# Designing a minibinder against a Marinobacter phospholipid transport system transporter-binding protein

The target is the phospholipid transport system transporter-binding protein from Marinobacter.

Target sequence: MKASVTEEGNRLILGGVVTADNALALRQQGERWLSSRTRGDRLSVDLSAVESASSVLLSLLLCWLREARRMNLTLAVKGASGQLLELSRLNGVSHWLTGPA

Starting minibinder: YEEDPNDTPEVRKLKRLILREMTKLALYAAKNGLSEEDEQQVVGMMKSRFKKLVELSASREVAVRNVLAVVLGAAKDNPAELKVVKRVLRKVFA

Here is the predicted structure of the unmutated complex.
């Protein structure tokens, strides 16, 4: 199974299936994208093309949210599936995936 | 992994999900050279899942036994992965 990360300015688009084997590379690409952004920008990660949810995907998102905070960037998650939201409730972080940015 | 016959179908399904998701997280850490910070995040995610499992289990000891059976079992045939999984689980149980 393959996964992809596509950069469209202030929008990062994920697609496919995030697995233990591909997750680190995808995370690193998103971190490079964050480092190229301007403070004050409102950024988003769009999950609508993601084909399955997993806690590994959630781990990537939390890493990106943490890195964005360190860089004083605003990052919102869009298009989270119901399955991903359910997994996030195990961490008590579902509000990061559904609330306004 | 020993299922509790008193679990409802819903609890049984949730326990299986928790164990499967903890396994995915452990293997993610084992298959990659994660920084200390990244490993601690994975440990934290596993801890929150473990806490829920303990709440659903007869005791913490039962939950630990089931995590060991499932998560270590997933790495048993790869010594390098097993070493990392053991390290991660020690942190989760601490």
């Amino acid at each position: 199974m393959k996964a992809s990360v596509t950069e469209e300015g202030n929008r990062l688009i994920l697609g496919g299936v995030v697995t233990a084997d591909n997750a680190l590379a995808l995370r690193q690409q998103g971190e490079r994208w964050l480092s190229s952004r301007t403070r004050g920008d409102r950024l988003s990660v769009d999950l609508s093309a993601v084909e399955s949810a997993s806690s590994v995907l959630l781990s990537l998102l939390l890493c990106w949210l943490r890195e964005a905070r360190r860089m004083n960037l605003t990052l919102a998650v869009k298009g989270a599936s119901g399955q991903l939201l359910e997994l996030s409730r195990l961490n008590g972080v579902s509000h990061w995936l559904t609330g306004p940015a | 992994y020993e299922e509790d016959p008193n679990d409802t179908p819903e609890v049984r399904k949730l326990k299986r999900l928790i164990l499967r998701e903890m396994t995915k997280l452990a293997l993610y850490a084992a298959k990659n050279g994660l920084s200390e910070e990244d490993e601690q995040q994975v440990v934290g995610m596993m801890k929150s899942r473990f806490k829920k499992l303990v709440e659903l289990s007869a005791s913490r000891e039962v939950a630990v036994r089931n995590v060991l059976a499932v998560v270590l079992g997933a790495a048993k045939d790869n010594p390098a992965e097993l070493k990392v999984v053991k390290r991660v689980l020690r942190k989760v149980f601490a």

Every structure and binding outcome here comes from computation rather than measurement.

Trial 1. The changes are Y28→W/K52→R. Binder Y28, in helix 1, rests against target A20, A23 and V56, while K52, in helix 2, only grazes target L90. The variant is predicted to bind far worse, and the starting design remains the parent sequence. No reliable bound arrangement emerges, so there are no new contacts to inspect. Tryptophan may fit the tyrosine's site poorly, but its effect cannot be separated from that of the arginine.

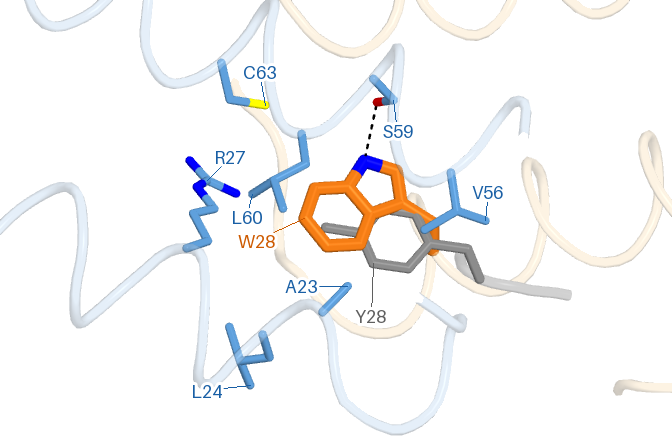
Y28→W near target A23, L24, R27 and V56, with the old side chain gray, the new one orange and target residues blue. Only one of the repeated predictions is pictured each time, with dashes for its possible hydrogen bonds; the description keeps to bonds found in a majority of the models.

Trial 2. The change is R49→M, in helix 2. The arginine hydrogen-bonds to target S55, N91 and the backbone of L87, and lies against L90. Computed binding goes up sharply, and this variant becomes the parent sequence. Methionine packs against target L90 and N91, and its backbone hydrogen-bonds to that of L90. Elsewhere, binder L14 reaches target L90, binder L25 reaches target V56, and binder K31 forms a salt bridge with target D21. Burying a charge is costly, so a nonpolar side chain probably suits this leucine-lined patch better, even at the price of the arginine's hydrogen bonds.

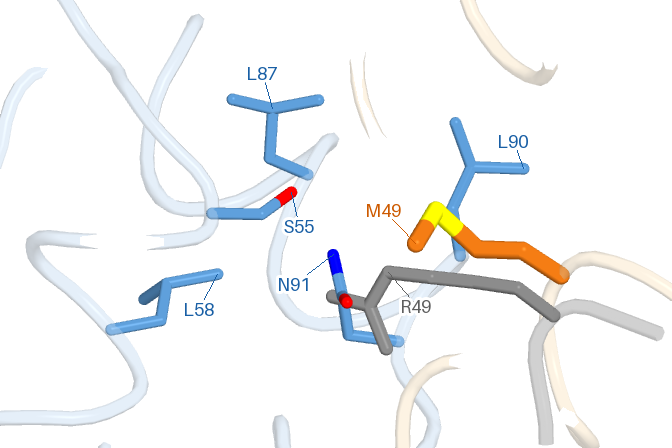
R49→M among target S55, L58, L87, L90 and N91.

Trial 3. The changes are K13→R/L68→K, in helices 1 and 3. Neither original residue has a lasting contact with the target. Computed binding holds level, and the parent sequence is kept. R13 forms a salt bridge with target E86, while K68 stays out of contact. A charge pair at the rim of an interface competes with water, which may be why this one brings no evident gain.

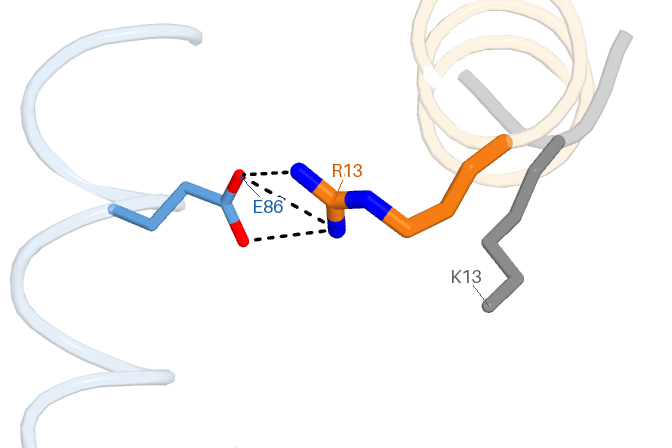
K13→R beside target E86.

Trial 4. The change is L25→F, in helix 1, where leucine sits against target S55 and V56. Computed binding drops steeply, and the change is discarded. Phenylalanine keeps these contacts and adds target S59, while binder M45 and K52 pick up target V93 and L90, respectively. More contact need not mean a better fit: the rigid ring is probably too bulky here and shifts the way the two proteins meet.

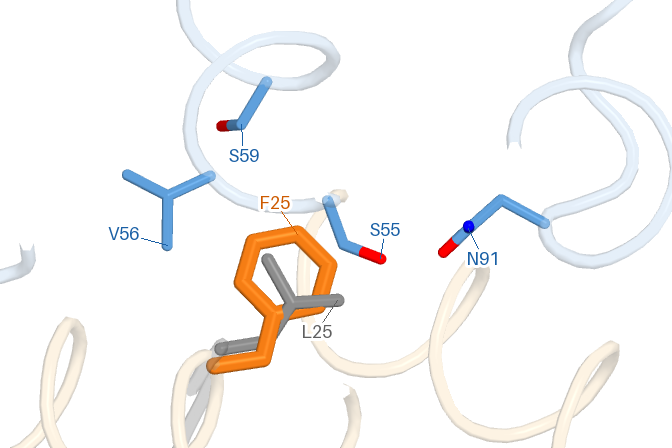
L25→F with target S55, V56, S59 and N91.

Trial 5. The changes are S48→E/M49→H, both in helix 2. Binder S48 hydrogen-bonds to the backbone of target L90 and G92 and touches N91, and M49 packs against L90 and N91. This pair is predicted to bind worse and is not retained. E48 still touches target N91 but loses the serine's hydrogen bonds. H49 lies against L90 and bonds to S55 and N91, much as arginine did. Either the lost backbone bonds or the return of a polar group to position 49 could be responsible.

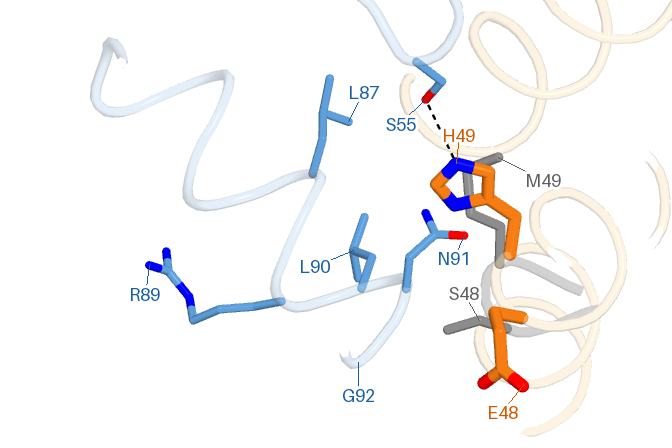
S48→E/M49→H near target S55, L87, L90, N91 and G92.

Trial 6. The changes are K24→G/M49→L. Binder K24, in helix 1, only brushes target A20, A53, S54 and V56, whereas M49 is seated against target L90 and N91. The variant is predicted to bind about as well as the parent sequence, which stays in place. G24 remains marginal, and L49 preserves the methionine's packing without its backbone hydrogen bond. This suggests that nonpolar packing matters more at position 49 than that bond does.

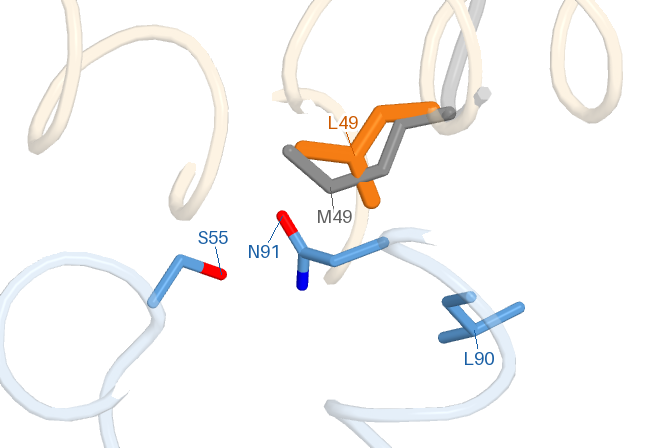
M49→L with target S55, L90 and N91.

Trial 7. The changes are L25→H/N32→F, both in helix 1. Binder L25 contacts target S55 and V56, and N32 hydrogen-bonds to the backbone of target A20 and touches L24. Computed binding goes down a long way, so neither is kept. H25 gains a hydrogen bond to target N91 but leaves V56, and F32 packs on target A20 and L24 without a hydrogen bond. Binder M45 also loses target L58. A ring at position 25 is again a suspect, although the change at 32 may share the blame.

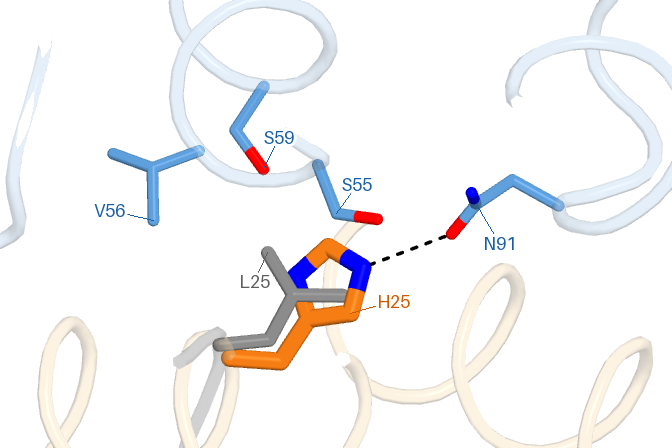
L25→H with target S55, V56, S59 and N91.

Trial 8. The changes are A58→P/V62→E, in a binder loop and in helix 3. Neither position steadily touches the target. Computed binding is essentially unchanged, and the parent sequence stands. The new residues also stay clear of the target, which probably explains why even a proline and an added charge are tolerated.

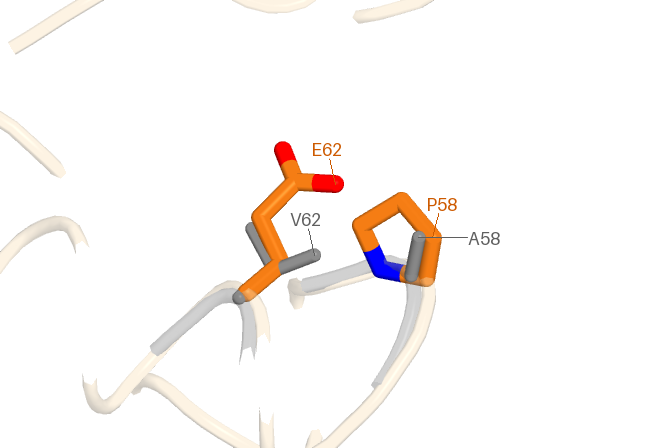
A58→P/V62→E, with no target residue near enough to draw.

Trial 9. The changes are L14→H/E37→R. Binder L14, in helix 1, touches target L90, and E37, in helix 2, lies against target R66 and forms salt bridges with R66 and R70. Predicted binding stays about the same, and the changes are not carried forward. H14 still touches L90, but R37 has no lasting contact, and binder D38 loses its salt bridge with target R66. Since even a charge reversal is tolerated in this pair, these salt bridges probably contribute little.

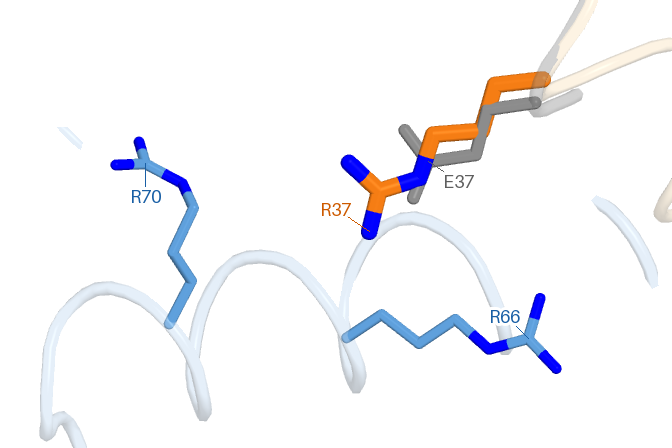
E37→R near target R66 and R70.

Trial 10. The changes are S35→D/M49→L. Binder S35 lies in a loop with no steady target contact, and M49 packs against target L90 and N91. Computed binding again matches that of the parent sequence, which is retained. D35 makes no lasting contact, and L49 packs as it does in trial 6. Seen now with different companion changes, leucine looks like a fair substitute for methionine.

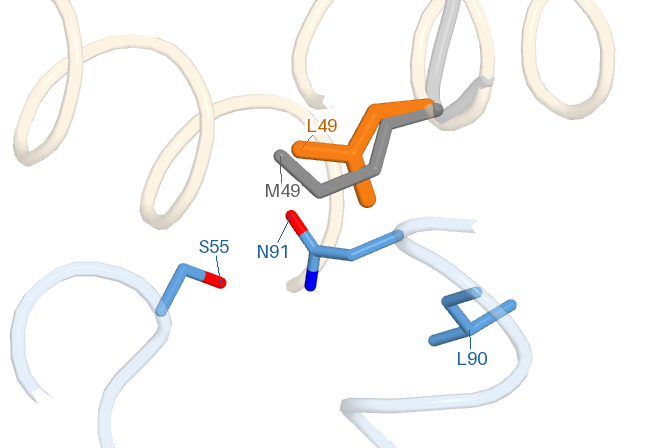
M49→L beside target S55, L90 and N91.

Trial 11. The changes are Y28→W/V42→H. Binder Y28 covers target A20, A23 and V56, while V42, in helix 2, has only a glancing contact with target S59. The variant is predicted to bind worse and is set aside. H42 packs against and hydrogen-bonds to S59, but W28 loses A20, and binder L25 loses target V56. Tryptophan is common to this trial and trial 1, which suggests that the larger ring disturbs the local fit, though it is never tested alone.

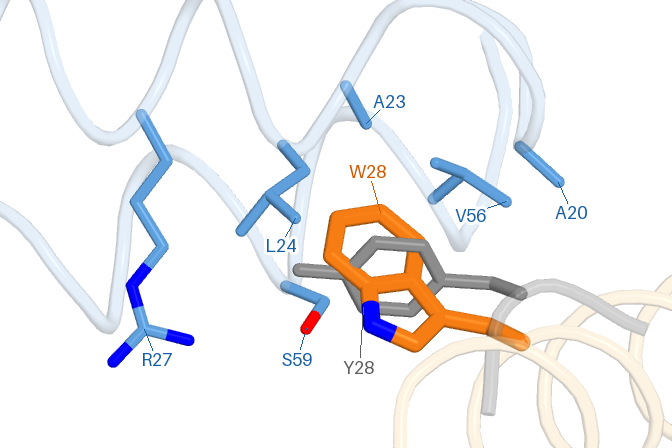
Y28→W among target A20, A23, L24, R27, V56 and S59.

Trial 12. The change is L25→Y, replacing the leucine that meets target S55 and V56. Computed binding goes down heavily, and leucine stays. Tyrosine packs against and hydrogen-bonds to both target N91 and S55, the latter through its backbone, but gives up V56. Binder Y28 also loses target A20. Every variant with a ring at position 25, polar or not, is predicted to bind far worse, so shape seems to be a constraint that extra hydrogen bonds cannot offset.

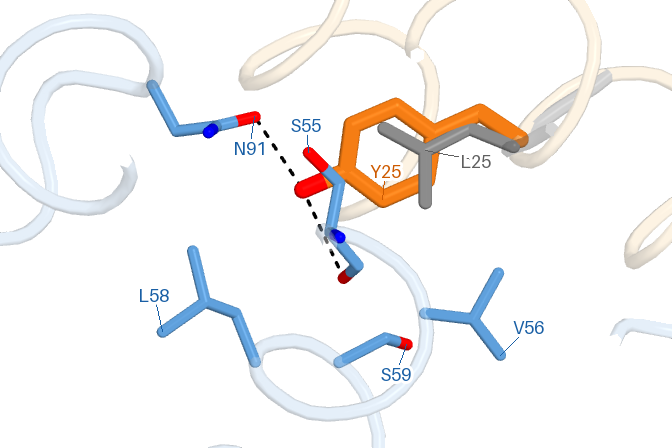
L25→Y with target S55, V56, L58, S59 and N91.

Trial 13. The changes are Y28→V/M45→V. Binder Y28 lies over target A20, A23 and V56, and M45, in helix 2, reaches target L58, S59 and N91. The result is predicted to bind much worse and is rejected. The model finds no convincing way to dock it. Valine is shorter than either original residue and less favorable in a helix, so both sites may be left underfilled, but the loss cannot be assigned to either one.

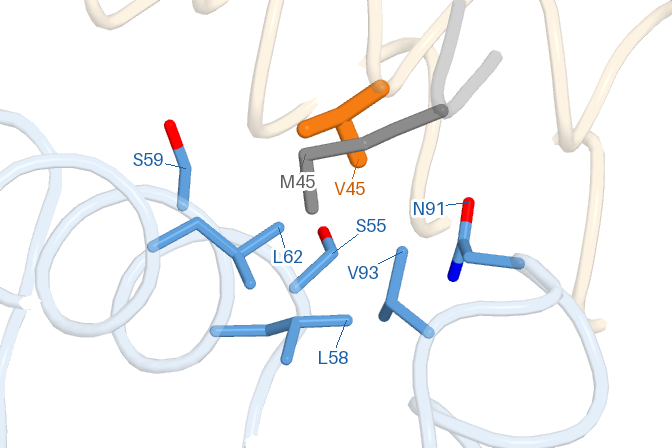
M45→V near target S55, L58, S59, L62, N91 and V93.

Trial 14. The change is L14→I, at the helix 1 position that touches target L90. There is no appreciable difference in computed binding, and the parent sequence is unchanged. Isoleucine loses steady contact with the target, while binder L17 picks up L90. The neighboring leucine may compensate, and with histidine also tolerated in trial 9, position 14 appears undemanding.

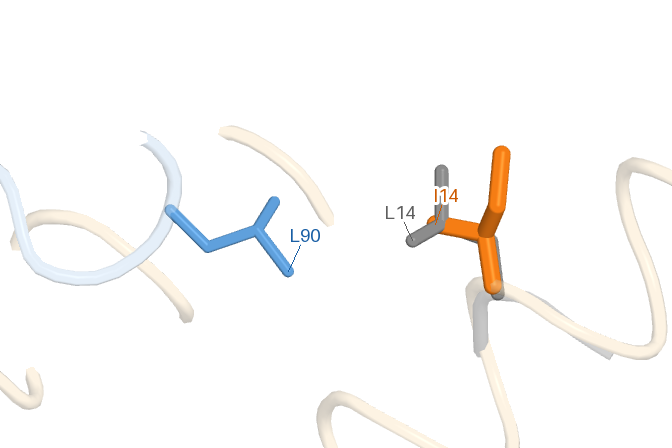
L14→I near target L90.

Trial 15. The changes are Y1→P/V62→A, at the binder's N terminus and in helix 3. Neither original residue is in steady contact with the target. Computed binding goes up, and this variant, which also carries M49, becomes the parent sequence. The new residues make no lasting contact either, so the interface offers no explanation. An indirect effect on the binder's fold is possible, but neither change can be credited alone.

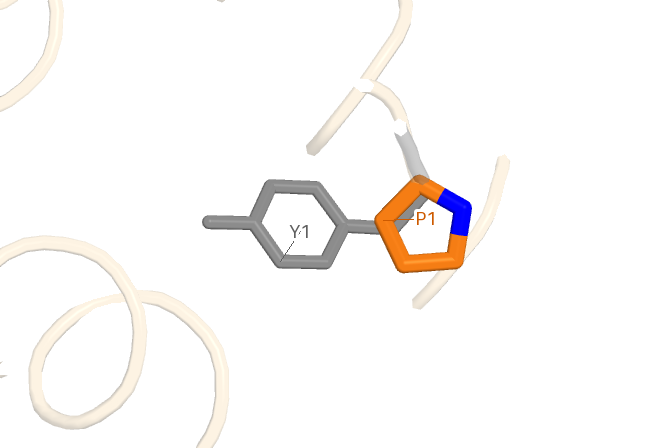
Y1→P, with no target residue close enough to show.

Trial 16. The change is E21→I, in helix 1. The glutamate hydrogen-bonds to both the side chain and the backbone of target S55, and packs against S55 and L87. The variant is predicted to bind far worse, so glutamate is kept. No dependable complex is obtained. Isoleucine's side chain cannot form hydrogen bonds, and the likely cause is the loss of a polar anchor on S55.

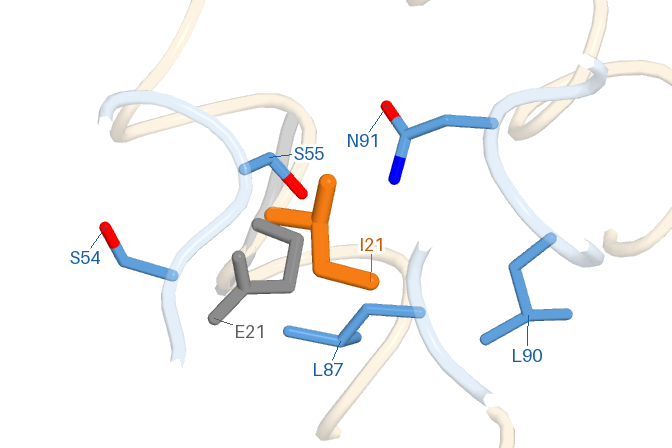
E21→I, laid onto the parent sequence's pose, with target S54, S55, L87, L90 and N91.

Trial 17. The changes are E21→K/D38→S. Binder E21 holds target S55 through hydrogen bonds, and D38, in helix 2, forms salt bridges with target R27 and R66. Computed binding falls sharply, and both changes are dropped. Once again the binder's placement is too uncertain for contacts to be read. Lysine cannot accept hydrogen bonds as glutamate does, and trial 16 suggests that losing E21 could be enough to explain the result. The contribution of D38 remains unresolved.

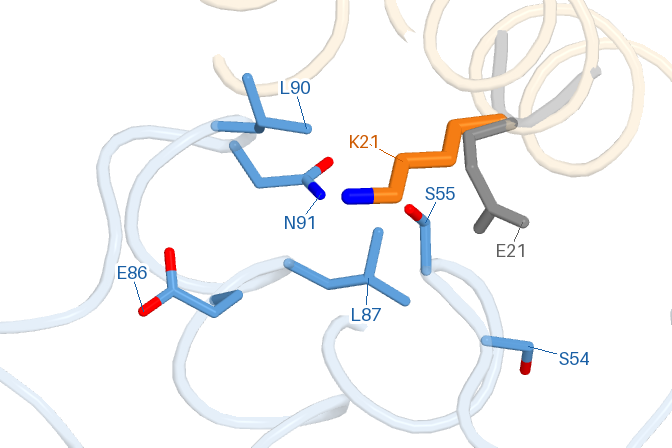
E21→K, overlaid on the parent sequence's pose, near target S54, S55, E86, L87, L90 and N91.

Trial 18. The change is M45→D, in helix 2, where methionine packs against target L58, S59, L62 and N91. This variant is predicted to bind worse and is not adopted. Aspartate hydrogen-bonds to S59 but loses the methionine's packing, and binder E37 parts from target R66 and R70. New contacts from binder Y28 and L34 to target L24 do not make up the difference. A short, charged side chain is probably a poor match for the target's leucines.

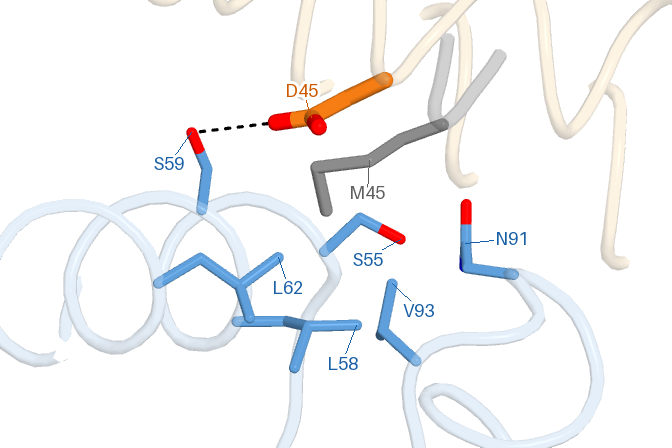
M45→D among target S55, L58, S59, L62, N91 and V93.

The best design overall is that of trial 15. It carries Y1→P/R49→M/V62→A and is predicted to bind far better than the starting design, with a confidently modelled interface.

Final sequence: PEEDPNDTPEVRKLKRLILREMTKLALYAAKNGLSEEDEQQVVGMMKSMFKKLVELSASREAAVRNVLAVVLGAAKDNPAELKVVKRVLRKVFA

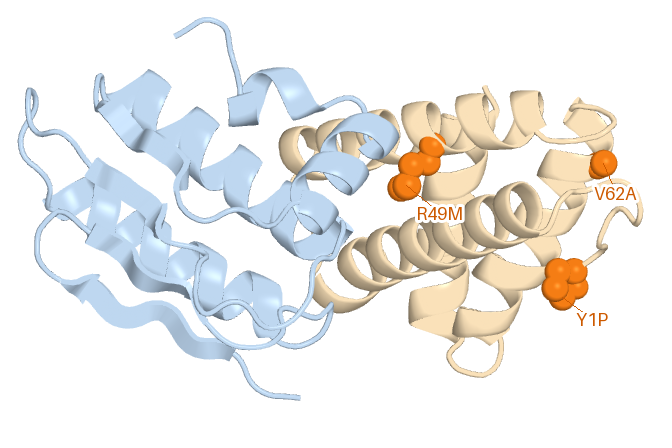
The final complex, with the target pale blue, the binder pale orange and the side chains that differ from the start as orange spheres.

Against this target, the predictions favor a close nonpolar fit from binder helices 1 and 2, together with a well-placed polar anchor. Single changes give the clearest guidance. Binder position 21 favors glutamate, which hydrogen-bonds to target S55. Position 25 favors leucine over a ring against target S55 and V56. Position 45 favors methionine over aspartate beside target L58 and L62, and position 49 favors methionine or leucine over arginine against target L90 and N91.

Paired changes suggest, less firmly, keeping binder Y28 over target A20, A23 and V56, and keeping binder S48 and N32 for their hydrogen bonds to the target backbone. Positions 14 and 37 appear permissive, and the value of D38 is uncertain. What the predictions disfavor is removing the glutamate at 21, placing rings at 25, burying charge at 45 or 49, and giving up well-fitted packing for extra hydrogen bonds.